The binding site on this target, a PIN domain-containing protein from Cyanophyceae, posed a mixed chemical problem. Hydrophobic side chains from helices and strands lay among acidic and polar groups, so a minibinder had to cover nonpolar surface while accommodating charges and hydrogen-bonding partners. All structures and binding effects described here were computed, and none was measured.

Target sequence: MIHVVNLCEVYYNFYCDIGESETEKLIQELSDINIKTRFDLSSKFWRQVSQYKALIKRISLADCFALTLANQEKGILLTSDRKEFEPIIPLNICQINFIR

Starting binder sequence: QIKPKNGHNYSPSSLKILQSLINIAEYLGLPDSKLYKRLKEIQSDAIEFLIYFNADGTPKSKKEIGEAKKEVKRIVENPEGASPNIVVPKDLQ

The two are predicted to dock like this:
Amino acid sequence: MIHVVNLCEVYYNFYCDIGESETEKLIQELSDINIKTRFDLSSKFWRQVSQYKALIKRISLADCFALTLANQEKGILLTSDRKEFEPIIPLNICQINFIR
Amino acid sequence: QIKPKNGHNYSPSSLKILQSLINIAEYLGLPDSKLYKRLKEIQSDAIEFLIYFNADGTPKSKKEIGEAKKEVKRIVENPEGASPNIVVPKDLQ
């Protein structure tokens, strides 16, 4: 699963490079392998996003959406961004697996 | 001289996201998916563009090509700063 805020970052990068038609194909193909888009924006959810941003000022707001989703779903955050996420592992927000 | 094959302009940020998605597909065991195959095709195009062409589509100098090859290699080996950051169930170990 991916939060729509994090999907926006994926979308705009591909949109700039390969245009709308090819980008839409990639988005559909993500859905085809069961990476579901999440739209969580409840009062509890976005307040938790905000609290993580305040606690961990060095990470982006978009990263805080991913952390909040992983925490509330009790899932594993998959990321290639070791520099951003490794320092926060002691906070025990969620399990983080680094891909290389 | 040589022009980008499809007229698309690629950025280092796009290659980071591309490579992260490729690595995620491999982690999930999906190297035969349509997604993986398309990502590999786009990766090939992006690598060629970033090595040989400036953002405006004009060719790089020989010195610039050498520098670009090093940067592309770094991104492919460790795509940091532009990860899609997805969440999976804990039963994926």

In the starting model, the binder's first two helices lay against the target's helical surface, while binder residues 86 to 88 formed a strand that paired with the target's backbone. Each variant was built on and compared with the template, meaning the best design up to that point. Mutations always refer to the binder.

## Variant 1

In S11->T + S83->P, the first serine grazed target D17 and the second hydrogen-bonded to target T79 and S80. Predicted affinity was essentially unchanged. T11 remained peripheral, while P83 gave up the serine's hydrogen bonds and rested against target E9. Neighboring binder A82 gained a backbone hydrogen bond to target S80, which may have compensated. The starting design remained the template.

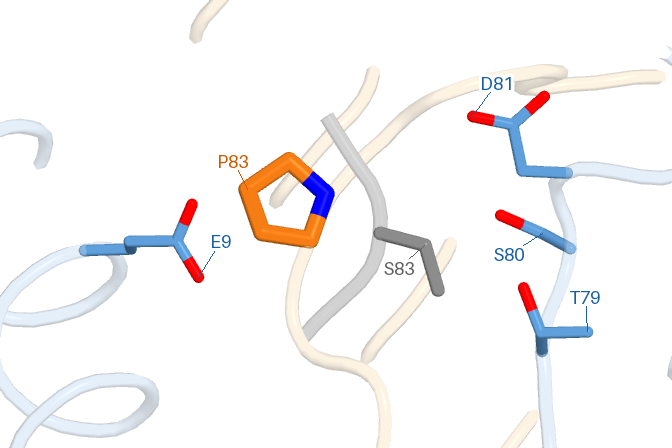
S83->P near target E9, T79, S80 and D81, with the old side chain in gray, the new one in orange and target residues in blue. Here and below, any dashes link polar atoms that lie close in one sampled model; the text follows the consensus of the predictions, so the two can differ.

## Variant 2

L18->I + K70->E changed a first-helix leucine touching target F14 and a third-helix lysine with no lasting target contact. The pair was expected neither to help nor to hurt, and was not kept. I18 preserved the nonpolar contact with target F14, and E70 stayed off the interface, which probably explained why the charge reversal mattered little.

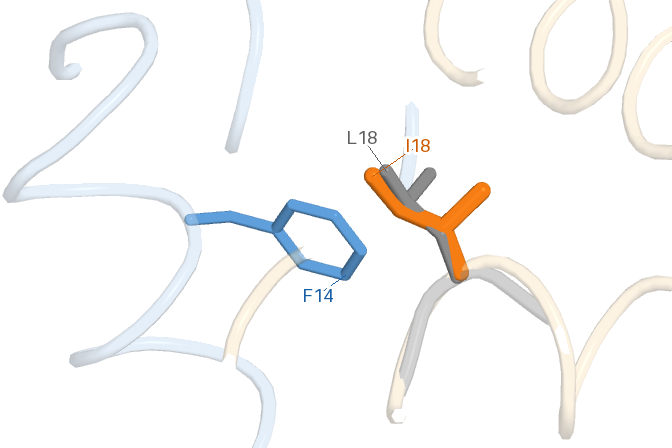
L18->I beside target F14.

## Variant 3

N9->K + L18->A replaced a loop asparagine at the fringe of target C16 and D17, along with the leucine against target F14. This variant was predicted to bind better and became the template. K9 only brushed target D17, and A18 still reached target F14. Binder S14 gained contact with that ring and a hydrogen bond to the backbone of target N13, although binder L21 lost its contact with the ring. A smaller residue 18 may have let the helix settle differently, and lysine may have suited the acidic surroundings, but the two effects were not separated.

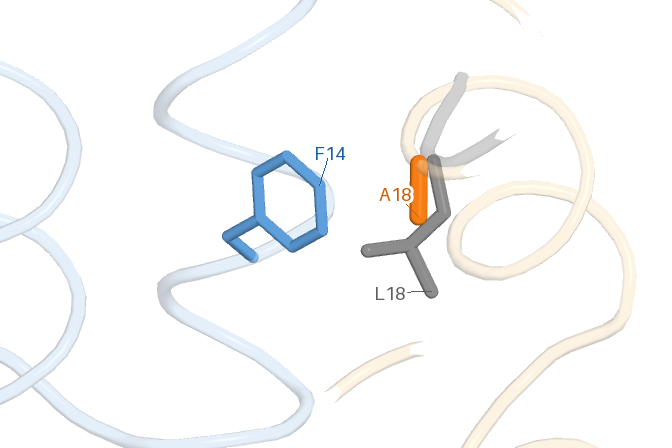
L18->A beside target F14.

## Variant 4

The next set was S11->E + S14->W + E80->K + V87->Y. Both serines hydrogen-bonded to target D17, E80 lay near the like charge of target D81, and strand residue V87 sat among target M1, L69, A70 and G75. Predicted affinity was far lower, and the set was discarded. The complex could not be modelled reliably, leaving no new contacts to interpret. A carboxylate facing target D17 and aromatic rings in spaces occupied by small residues were plausible liabilities, but none could be singled out.

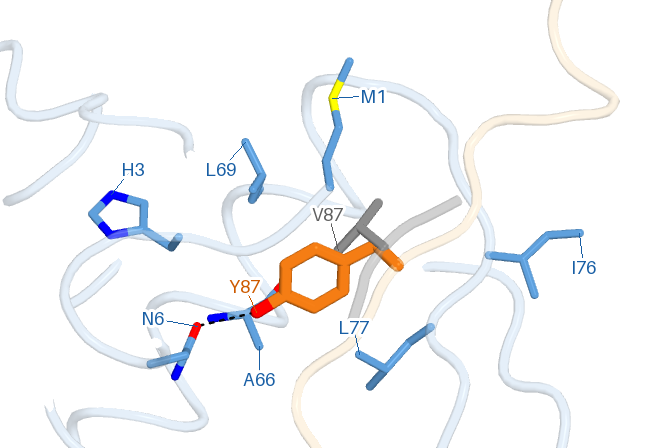
V87->Y with target M1, H3, N6, A66, L69, I76 and L77.

## Variant 5

H8->F + I24->V + E80->D + V88->L altered residues that touched target I18, skimmed target I99, approached target D81 and lay across target I76 and L78, respectively. Binding was predicted to stay about the same, so the template stood. F8 extended to target E22, V24 met target I99, and D80 retained the like-charge pairing. L88 kept its backbone hydrogen bonding to target I76 but lost side-chain contact with it. Small gains and losses may have cancelled.

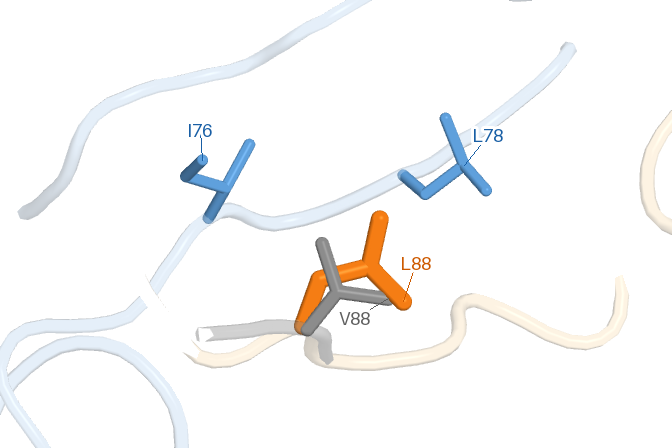
V88->L beside target I76 and L78.

## Variant 6

In I24->W + L35->M + I42->W + V88->M, I24 had marginal contact with target I99, as did I42 with target F14, I18 and L26. Second-helix L35 covered target L26, E29, L30 and I33, and V88 lay against target I76 and L78. The combination was predicted to weaken binding and was dropped. W24 reached target I33 and I35, and W42 reached target F14, D17 and I18, while M88 kept the valine's partners. However, binder M35 and R38 both lacked the earlier contact with target L26. The large rings may have displaced the helices, offsetting the added contact.

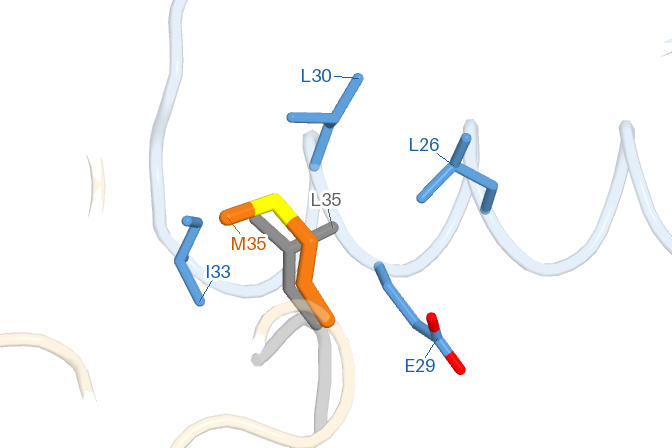
L35->M among target L26, E29, L30 and I33.

## Variant 7

K9->S + I47->V + E80->D + S83->P involved a lysine at the edge of target D17, an isoleucine away from the interface, the glutamate near target D81 and the serine bonded to target T79 and S80. No appreciable change in affinity was predicted, and the template was retained. S9, V47 and D80 behaved much like their predecessors. P83 again exchanged hydrogen bonds for contact with target E9, suggesting that this loop had more than one workable arrangement.

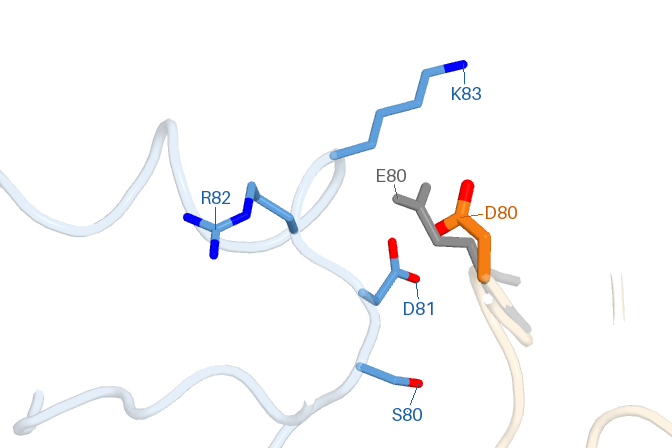
E80->D near target S80, D81, R82 and K83.

## Variant 8

Y10->F + L30->N + I86->V + V88->M changed two loop residues and two strand residues. Y10 touched target D17 and I18, L30 touched target I33, I86 reached target I2 and I35, and V88 covered target I76 and L78. The variant was predicted to bind about as well as the template and was not adopted. F10 and M88 preserved their contacts, whereas N30 drew back from target I33. V86 lost its side-chain partners but still paired with the backbone of target L78. Continued strand pairing may have made these changes tolerable.

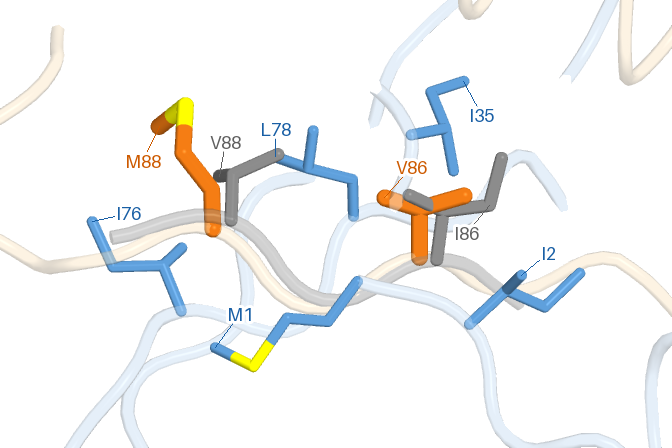
I86->V + V88->M with target M1, I2, I35, I76 and L78.

## Variant 9

The single mutation L30->K replaced the leucine that touched target I33 from the loop between the first two helices. It was expected to enhance affinity and was carried into the template. K30 still lay against target I33, and no new salt bridge appeared, so the contacts did not explain the gain. Lysine's hydrocarbon stem may have preserved the packing while its charge complemented the acidic target helix carrying E29 and D32. The asparagine of variant 8 offered neither feature.

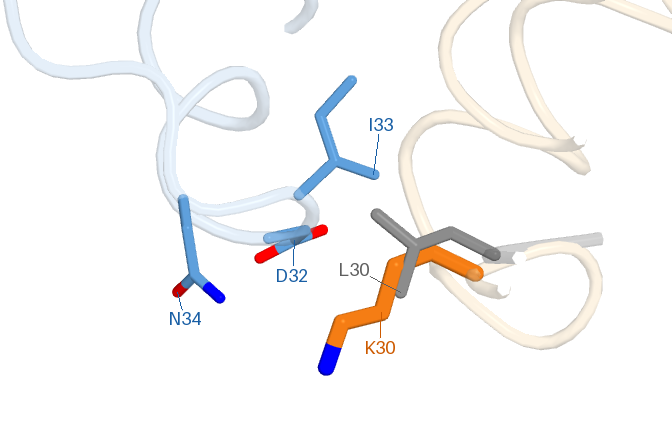
L30->K near target D32, I33 and N34.

## Variant 10

V87->W acted on the central strand residue, which paired with the backbone of target M1 and nestled among target M1, L69, A70 and G75. Predicted affinity was lower, and the valine was kept. W87 made only glancing contact with target M1, I76 and L77, and the backbone pairing at this position disappeared. Binder P79 and S83 also lost hydrogen bonds to the target. The indole was probably too large for the recess, a reading consistent with the tyrosine in variant 4.

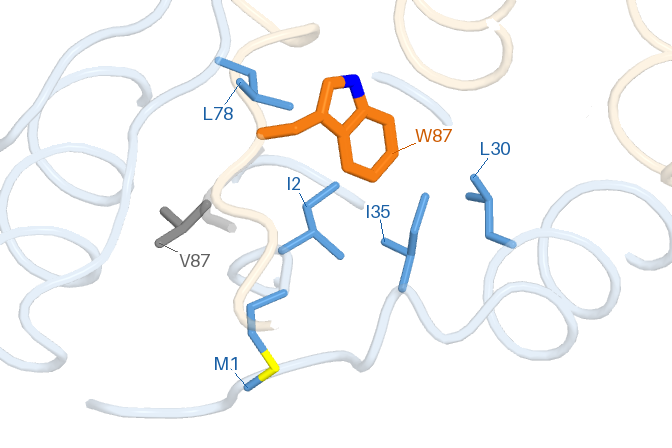
V87->W with target M1, I2, L30, I35 and L78, the old binder superimposed on the new pose.

## Variant 11

K9->N + K30->L restored two starting residues, removing lysines that brushed target D17 and rested on target I33. The reversion was expected to hurt binding, so both lysines stayed. N9 and L30 had the same partners as the lysines, although binder L35 lost contact with target L26. The result agreed with variant 9 and with a preference for positive charge near this acidic surface, but did not establish a separate contribution from K9.

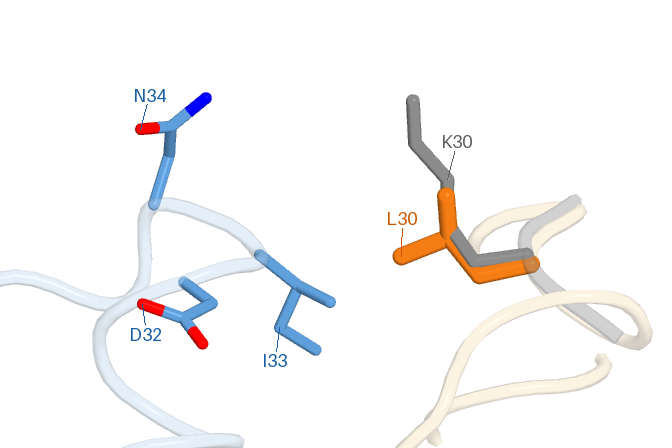
K30->L near target D32, I33 and N34.

## Variant 12

In Y27->W + K34->F + I86->V + P89->Y, first-helix Y27 lay against target L78 and I99 and hydrogen-bonded to target N97. K34 touched target E29, I86 touched target I2 and I35, and P89 had no persistent partner. This variant was predicted to bind worse and was set aside. W27 kept the nonpolar contacts but not the hydrogen bond, F34 put an uncharged ring against target E29, and V86 again lost its side-chain partners. Y89 gained contact with target M1 and a hydrogen bond to target E73. Since V86 had been tolerated in variant 8, the other mutations were likelier causes, though none was isolated.

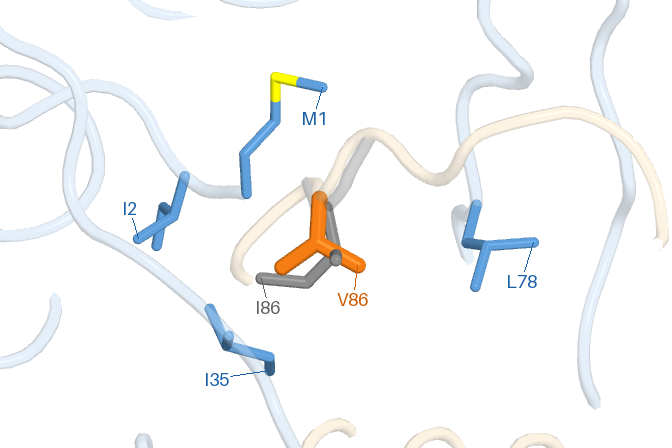
I86->V near target M1, I2, I35 and L78.

## Variant 13

L39->M replaced a second-helix leucine that only skirted target L26. Predicted affinity remained about level, and the template was unchanged. M39 made fuller contact with target L26, but binder L35 lost its own contact there, and binder A18 lost target F14. The flexible methionine seemed to redistribute packing without a net benefit.

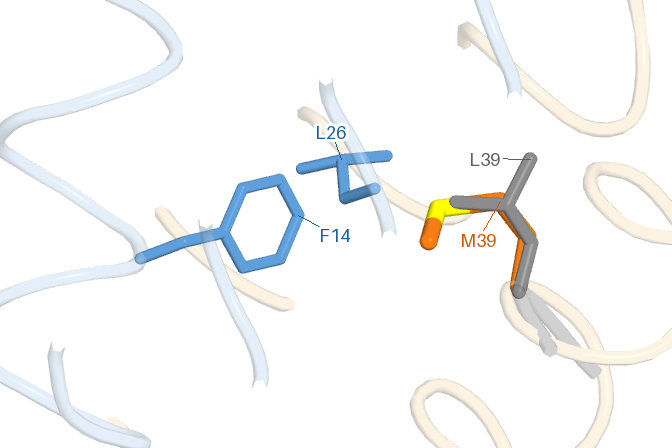
L39->M beside target F14 and L26.

## Variant 14

H8->S + S83->P removed a histidine touching target I18 and the serine bonded to target T79 and S80. The pair was expected to have little effect on affinity and was not retained. S8 no longer reached target I18 and merely grazed target D17, while P83 once more met target E9. New contacts, including binder I24 with target L78 and binder L28 with target I35, may have balanced the losses.

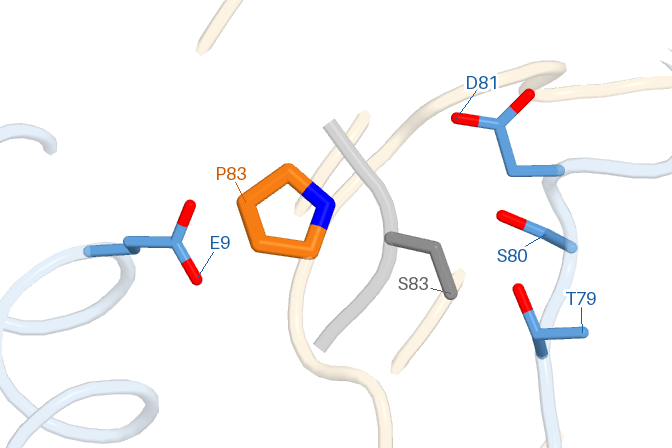
S83->P near target E9, T79, S80 and D81.

## Variant 15

H8->R + K34->P + L39->M + I47->V changed residues that touched target I18, touched target E29, skirted target L26 and lay off the interface, respectively. Together they were predicted to strengthen binding, and all four entered the template. R8 stayed against target I18, P34 lightly contacted target E29 and D32, M39 turned to target F14, and V47 still had no partner. Binder R38 gained a hydrogen bond to the backbone of target E22 and was no longer close to the positive charge of target K25. Proline may have repositioned the start of the second helix, and arginine may have suited the nearby acids. L39->M alone had been neutral, and no single mutation could be credited.

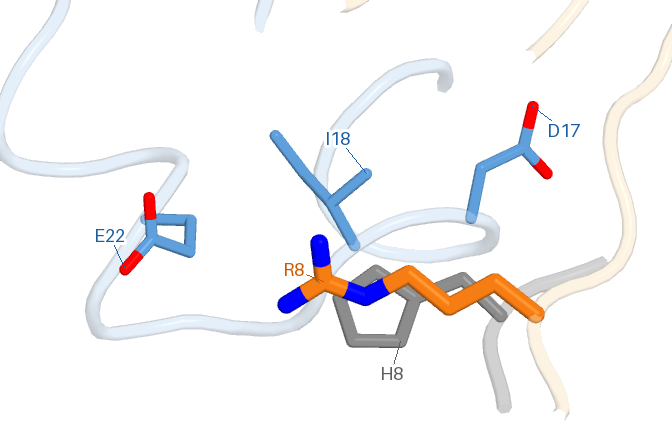
H8->R near target D17, I18 and E22.

## Variant 16

I86->G removed the strand side chain that lay against target I2 and I35. The mutation was expected to reduce affinity sharply and was rejected. G86 still paired with the backbone of target L78, but the side-chain contacts vanished, and binder E80 and S83 lost hydrogen bonds to the target. Valine had lost the same side-chain contacts at no evident cost in variant 8. Glycine therefore probably did more, leaving a larger void and loosening a strand that a β-branched residue would have stiffened.

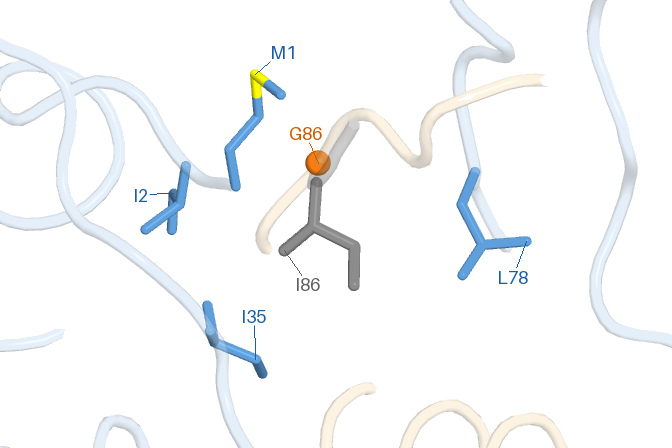
I86->G near target M1, I2, I35 and L78.

## Final design and requirements of the site

The best design was variant 15, which carried H8->R + N9->K + L18->A + L30->K + K34->P + L39->M + I47->V relative to the start. It was predicted to bind far better than the starting design, with a confidently modelled interface.

Final binder sequence: QIKPKNGRKYSPSSLKIAQSLINIAEYLGKPDSPLYKRMKEIQSDAVEFLIYFNADGTPKSKKEIGEAKKEVKRIVENPEGASPNIVVPKDLQ

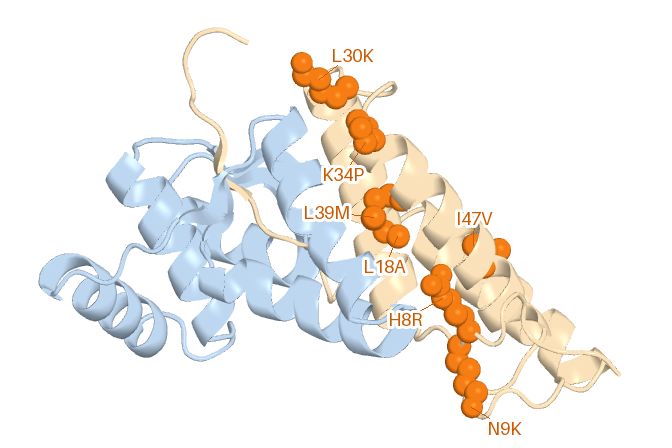
The final complex, with the target in pale blue, the binder in pale orange and side chains that differ from the start as orange spheres.

The predictions favored a binder strand paired with the backbone of target M1, I76 and L78. It called for a branched hydrophobic residue at binder position 86, preferably isoleucine, and a compact valine at 87, while position 88 accepted valine, leucine or methionine.

On the helical side, the favored design kept binder S11 and S14 hydrogen-bonded to target D17, and binder Y27 bonded to target N97 with its ring against target L78 and I99. Binder I17 and L35 covered hydrophobic patches, and binder R38 formed salt bridges with target E22 and E29. Binder N85 hydrogen-bonded to target D63 and T79. These roles were inferred from the models, as none of these residues was mutated alone. Lysine at binder position 30 was the only individually demonstrated predicted gain, whereas basic residues at 8 and 9, alanine at 18 and proline at 34 were favored only in combination. Position 83 tolerated serine or proline.

The predictions argued most directly against glycine at binder position 86 and tryptophan at 87. More tentatively, they disfavored an acid facing target D17 and tryptophans along the binder's helices, even where these added contacts.